Researcher: This site on RAD52 motif-containing protein 1, from Percomorphaceae, mixes greasy and aromatic side chains with lysines across its strands and loops. A 64-residue helical minibinder has to suit both kinds of chemistry.

The target is: MEAEVVDFRVPVESNKTVLVWDIPPTHGEAHIHAQLHAVFSSFGPVYLLKVSPNAPLHPPGFYALIKFFSAAHAAAAQRITDGRPLLDDSPLKTQ

The starting binder is: MSEEERERERREKIRILLMLALQISKRVDEVAMNAEELDGEARERELEEIQDLIGIFMRLARSV

Modelled complex:
């Protein structure tokens, strides 16, 4: 029996993920998501972009995980975006 | 790189490591507390996100 499977393997390697951290709470999650998606899509196909609020013991704000299908695209994105004011006047912080 | 710049970068890495530790702990607790409510696909996605956070944590910790 042959079955159609939604079988896109999730890229699991952490070197395919860029962390954006210390995002100020000046805008809501949806706005942050749209801005980050626009910026990071220029480096290559994005598998997943998730914006999350900081844990309760941390100062208010957000972080985001951006997972690419390619480790090379993730590395380029992290290198190019870190320290640049790509969303607002504050430097973007990436890892 | 000056000693002052190196120390500033180290302090920032410690801040990132602490943020990641808190987030990992929160996410692990959520998976454990909601085990019966998560379906297999949702549970796997949560575990993969935790794995990502741990991977980034370990990469930074090794560079301190």

Modeller: Every structure and outcome here is computed rather than measured, with effects judged by comparing predicted interfaces.

Researcher: Predict the consequence of mutating the binder's glutamine 23 to lysine, glutamate 48 to glutamine and glutamate 49 to alanine.

Modeller: Probably far weaker engagement. Originally, Gln23 hydrogen-bonds to target Tyr63 and the Ala55 backbone, Glu49 pairs with target Lys50, and Glu48 has no regular partner. The variant cannot be placed reliably, so the cause is uncertain.

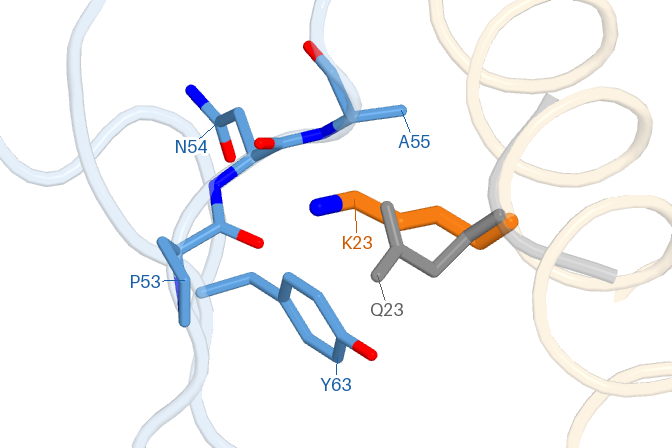
Glutamine 23 (gray) to lysine (orange), overlaid on the earlier pose, with target Ala55 and Tyr63 (blue). Here and below, any dashes link polar atoms that lie close in one sampled model; only those that persist from model to model count as bonds in the text.

Researcher: Will the target be bound less tightly after methionine 19 to threonine and leucine 53 to phenylalanine?

Modeller: Yes, far less tightly, by prediction. Met19 rests against target Leu19 and His58, whereas Thr19 meets target Tyr63. Position 53 still touches target Leu65, but the binder shifts. Either the smaller threonine or the bulkier phenylalanine could upset the fit.

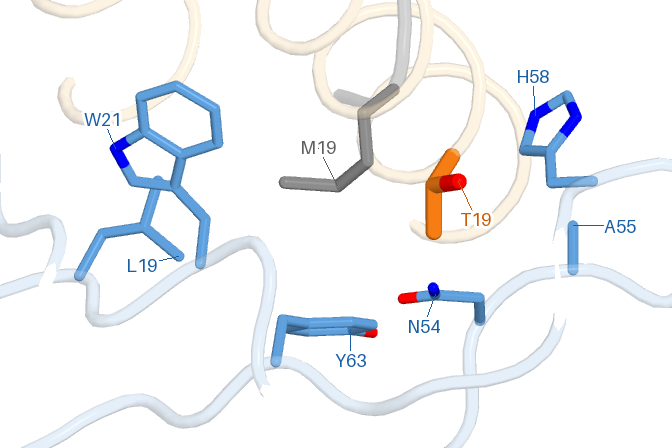
Methionine 19 to threonine, with target Leu19, His58 and Tyr63.

Researcher: Does binding go down after glutamine 23 to methionine?

Modeller: Yes, predicted binding goes down. Methionine stays against target Tyr63 but lacks the amide that made both hydrogen bonds. Either that loss or its different shape may be responsible.

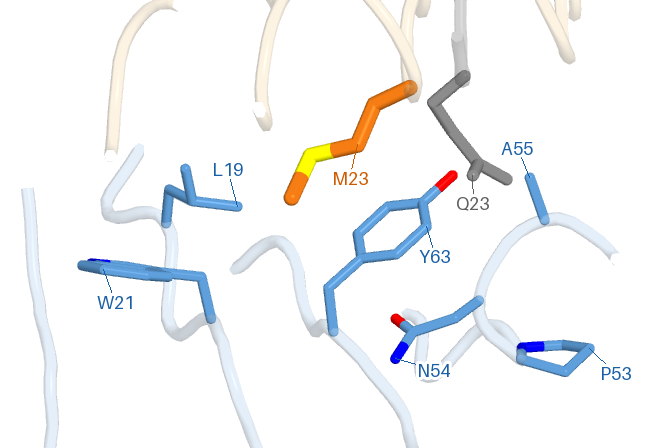
Glutamine 23 to methionine, with target Ala55 and Tyr63.

Researcher: Is binding gained or reduced with glutamate 46 to tryptophan and aspartate 52 to tyrosine?

Modeller: Greatly reduced in the prediction, with no dependable placement. Large aromatics replace two acids that formed salt bridges, Glu46 with target Lys50 and Asp52 with target Lys67. Asp52 also hydrogen-bonded to target Thr17. Lost charge and added bulk are both plausible causes.

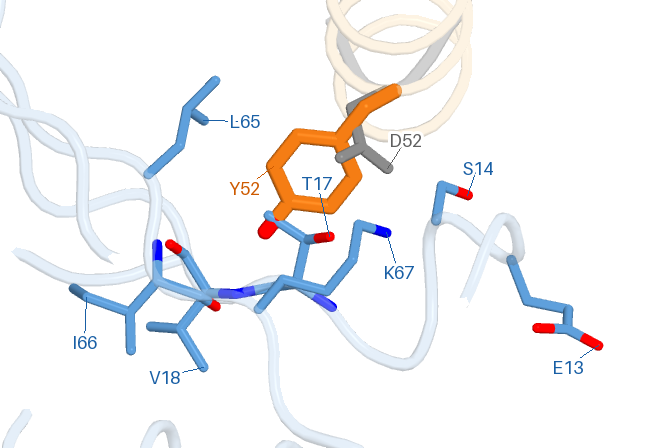
Aspartate 52 to tyrosine, overlaid on the earlier pose, with target Thr17 and Lys67.

Researcher: With leucine 18 to proline, arginine 27 to alanine and glutamate 48 to aspartate, does the binder retain less affinity?

Modeller: Yes, it is expected to retain less, so the start remains the current lead. Ala27 gives up arginine's hydrogen bonds to target Ser52 and Tyr63. Pro18 grazes target His58 and may distort the first helix, while position 48 stays unengaged. Their effects cannot be separated.

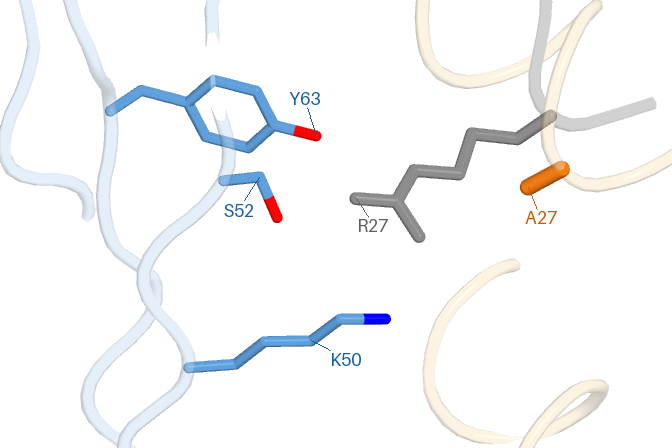
Arginine 27 to alanine, with target Lys50, Ser52 and Tyr63.

Researcher: Predict the consequence of methionine 19 to phenylalanine.

Modeller: Probably stronger engagement, and this becomes the current lead. Methionine touched target Leu19 and His58; the ring meets target Trp21, His58 and Tyr63. Packing among aromatic neighbours seems to explain the gain, even though binder Gln23 loses its hydrogen bond to that tyrosine.

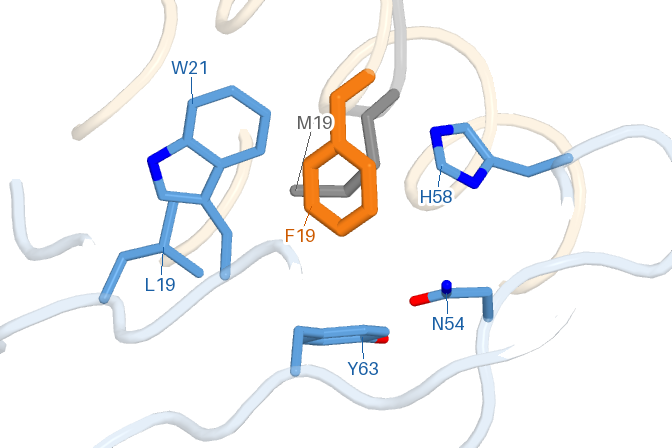
Methionine 19 to phenylalanine, with target Trp21, His58 and Tyr63.

Researcher: Will the target be bound less tightly after glutamate 49 to glutamine?

Modeller: No, about equally tightly as modelled, so the current lead stays. Gln49 only brushes the target, and binder positions 46 and 49 both lose their salt bridges to target Lys50. Those pairings appear dispensable.

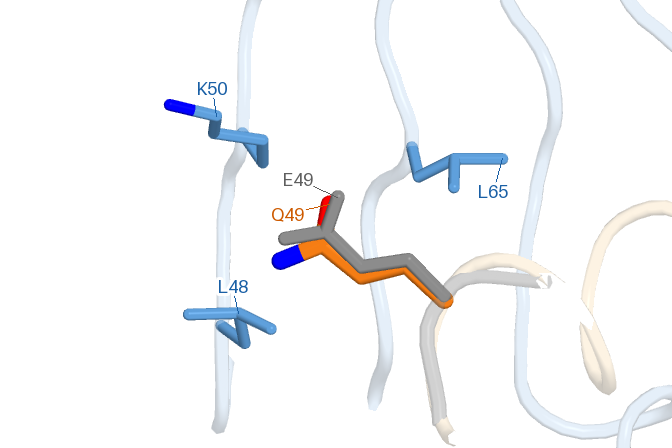
Glutamate 49 to glutamine, with target Leu48, Lys50 and Leu65.

Researcher: Does binding drop after lysine 13 to alanine and glutamate 49 to phenylalanine?

Modeller: No, computed binding rises instead, and both mutations are kept. Phe49 trades the salt bridge for packing against target Lys50, Tyr63 and Leu65; even lysine offers a ring a hydrocarbon stem. Position 13 has no lasting contact either way, so phenylalanine is the likelier contributor, though this step does not isolate it.

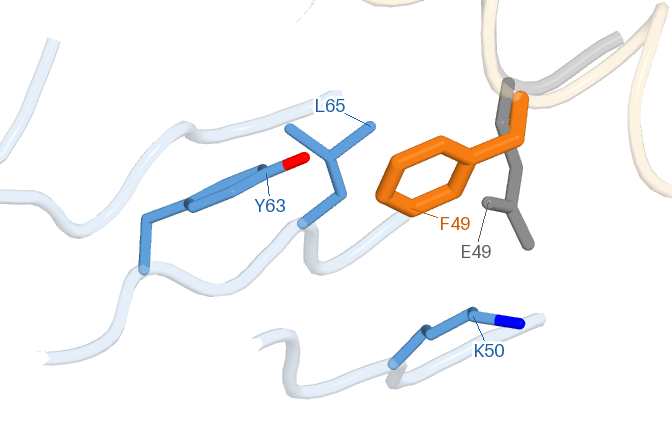
Glutamate 49 to phenylalanine, with target Lys50, Tyr63 and Leu65.

Researcher: Is binding gained or reduced with isoleucine 56 to valine and leucine 60 to phenylalanine?

Modeller: Reduced, by prediction, so the pair is dropped. On the second helix, Val56 keeps target Thr17 and adds Leu19, while Phe60 stays against target Gln95. These contacts do not explain the decline.

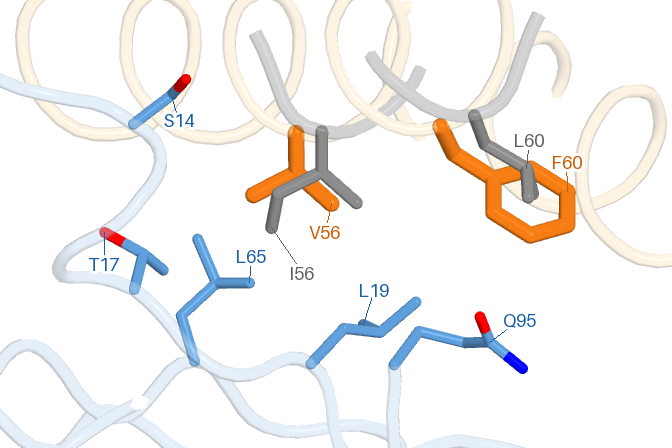
Isoleucine 56 to valine and leucine 60 to phenylalanine, with target Thr17, Leu19 and Gln95.

Researcher: Does combining isoleucine 16 to alanine, lysine 26 to tyrosine and isoleucine 56 to valine leave less affinity?

Modeller: No, predicted affinity is higher, and all three carry forward. Each keeps its target partners: Trp21 and Gln95 for Ala16, Ala55 and Pro56 for Tyr26, and Thr17 for Val56. Binder Gly55 and Arg59 gain hydrogen bonds to target Ser14 and Thr17, respectively. Tyrosine may suit the proline ring, and smaller side chains may let the helices settle, but no single mutation earns the credit.

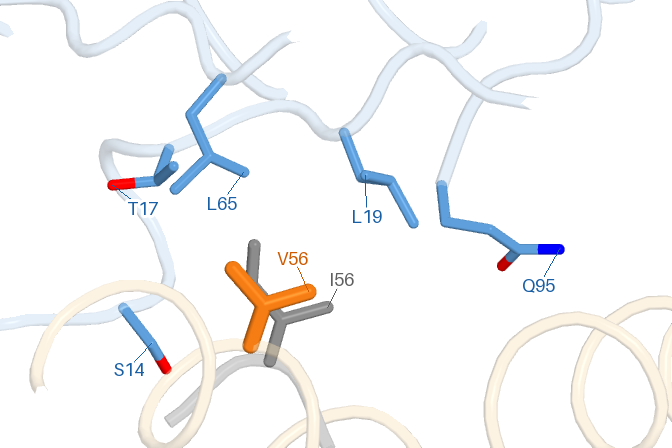
Isoleucine 56 to valine, with target Ser14 and Thr17.

Researcher: Predict the consequence of glutamate 48 to aspartate.

Modeller: Probably little change in engagement, so glutamate stays. In the current lead it forms a salt bridge with target Arg9. The shorter aspartate loses that bridge, apparently at little cost.

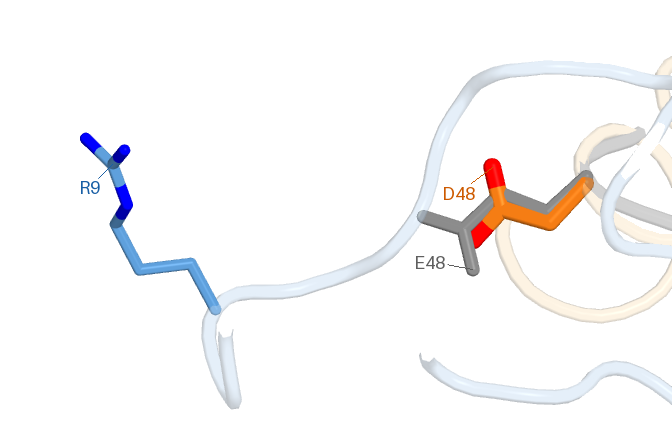
Glutamate 48 to aspartate, with target Arg9.

Researcher: Will the target be held less tightly after leucine 60 to methionine?

Modeller: No, about as tightly in the prediction, and leucine remains. Both nonpolar side chains lie against target Gln95 and seem interchangeable there.

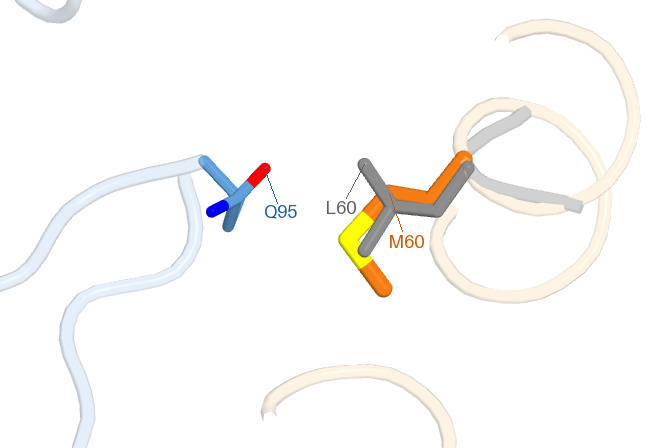
Leucine 60 to methionine, with target Gln95.

Researcher: Does binding fall after alanine 13 to isoleucine?

Modeller: No, modelled binding stays roughly level, and alanine is retained. Either residue merely skims target Gln95, suggesting that extra bulk finds little to grip.

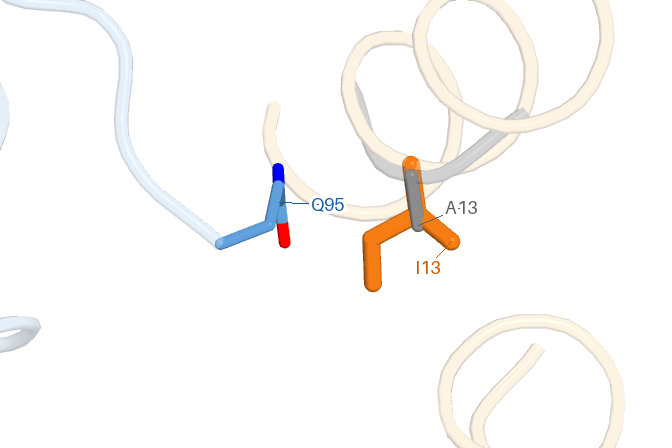
Alanine 13 to isoleucine, with target Gln95.

Researcher: Is binding gained or reduced with leucine 60 to glutamate?

Modeller: Neither; predicted binding is essentially unchanged, and the current lead stands. Glutamate keeps leucine's contact with target Gln95, so this position apparently need not be hydrophobic.

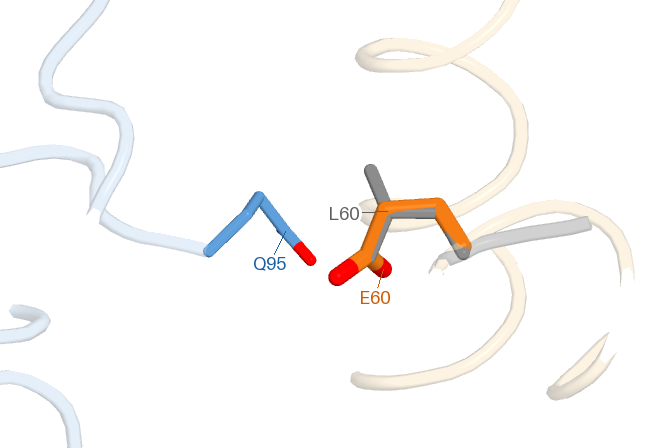
Leucine 60 to glutamate, with target Gln95.

Researcher: Does the glutamate 48 to lysine variant retain less affinity than the current lead?

Modeller: No, its expected affinity is about the same, and it is not adopted. Reversing the charge removes the bridge to target Arg9, again suggesting that this pairing contributes little.

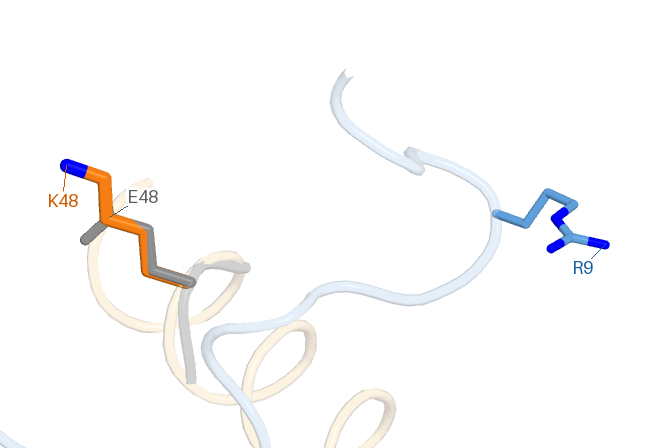
Glutamate 48 to lysine, with target Arg9.

Researcher: Predict the consequence of glutamine 23 to proline, glutamine 51 to alanine and leucine 60 to valine.

Modeller: Probably no real change in engagement, so none is kept. Pro23 loses the hydrogen bond to target Ala55 but keeps target Tyr63 and adds His58. Ala51 lets go of target Pro11, and Val60 still meets target Gln95. New packing may compensate, so Gln23's hydrogen bond does not look essential in this setting.

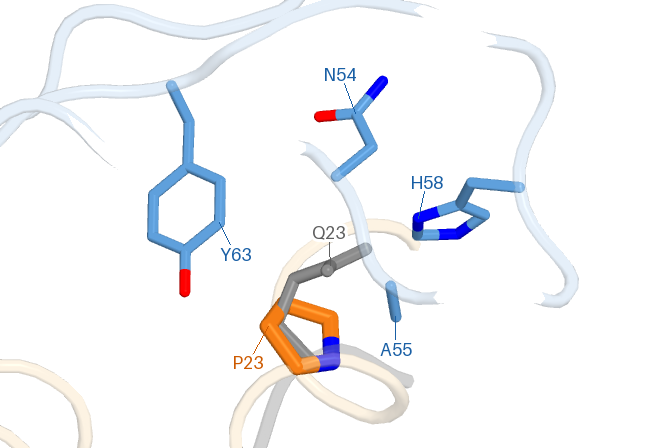
Glutamine 23 to proline, with target Ala55, His58 and Tyr63.

Researcher: Which design is best overall?

Modeller: The one carrying Ala13, Ala16, Phe19, Tyr26, Phe49 and Val56. It is predicted to bind far better than the start, with a confidently modelled interface.

Its sequence is: MSEEERERERREAIRALLFLALQISYRVDEVAMNAEELDGEARERELEFIQDLIGVFMRLARSV

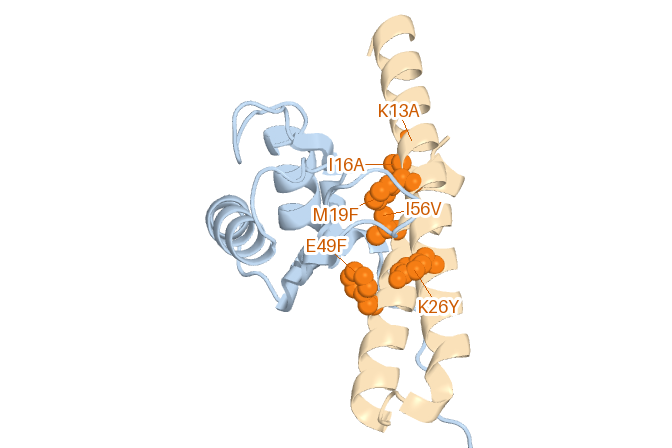
The final complex, with the target pale blue, the binder pale orange and side chains that differ from the start as orange spheres.

Researcher: What does this target want from a binder?

Modeller: The predictions favor aromatic packing. The clearest case is binder Phe19 among target Trp21, His58 and Tyr63. Phe49 beside target Lys50 and Leu65, Tyr26 against target Pro56, and small side chains at 16 and 56 are supported only in combination.

They also favor keeping Arg27 to hydrogen-bond with target Ser52 and Tyr63, and Asp52 to pair with target Lys67, again on evidence from combined mutations. Binder positions 13, 48 and 60 are tolerant, although phenylalanine at 60 is suspect. The predictions argue against methionine at 23, threonine at 19 with phenylalanine at 53, bulky aromatics at 46 and 52 together, and the combinations containing lysine at 23 or proline at 18.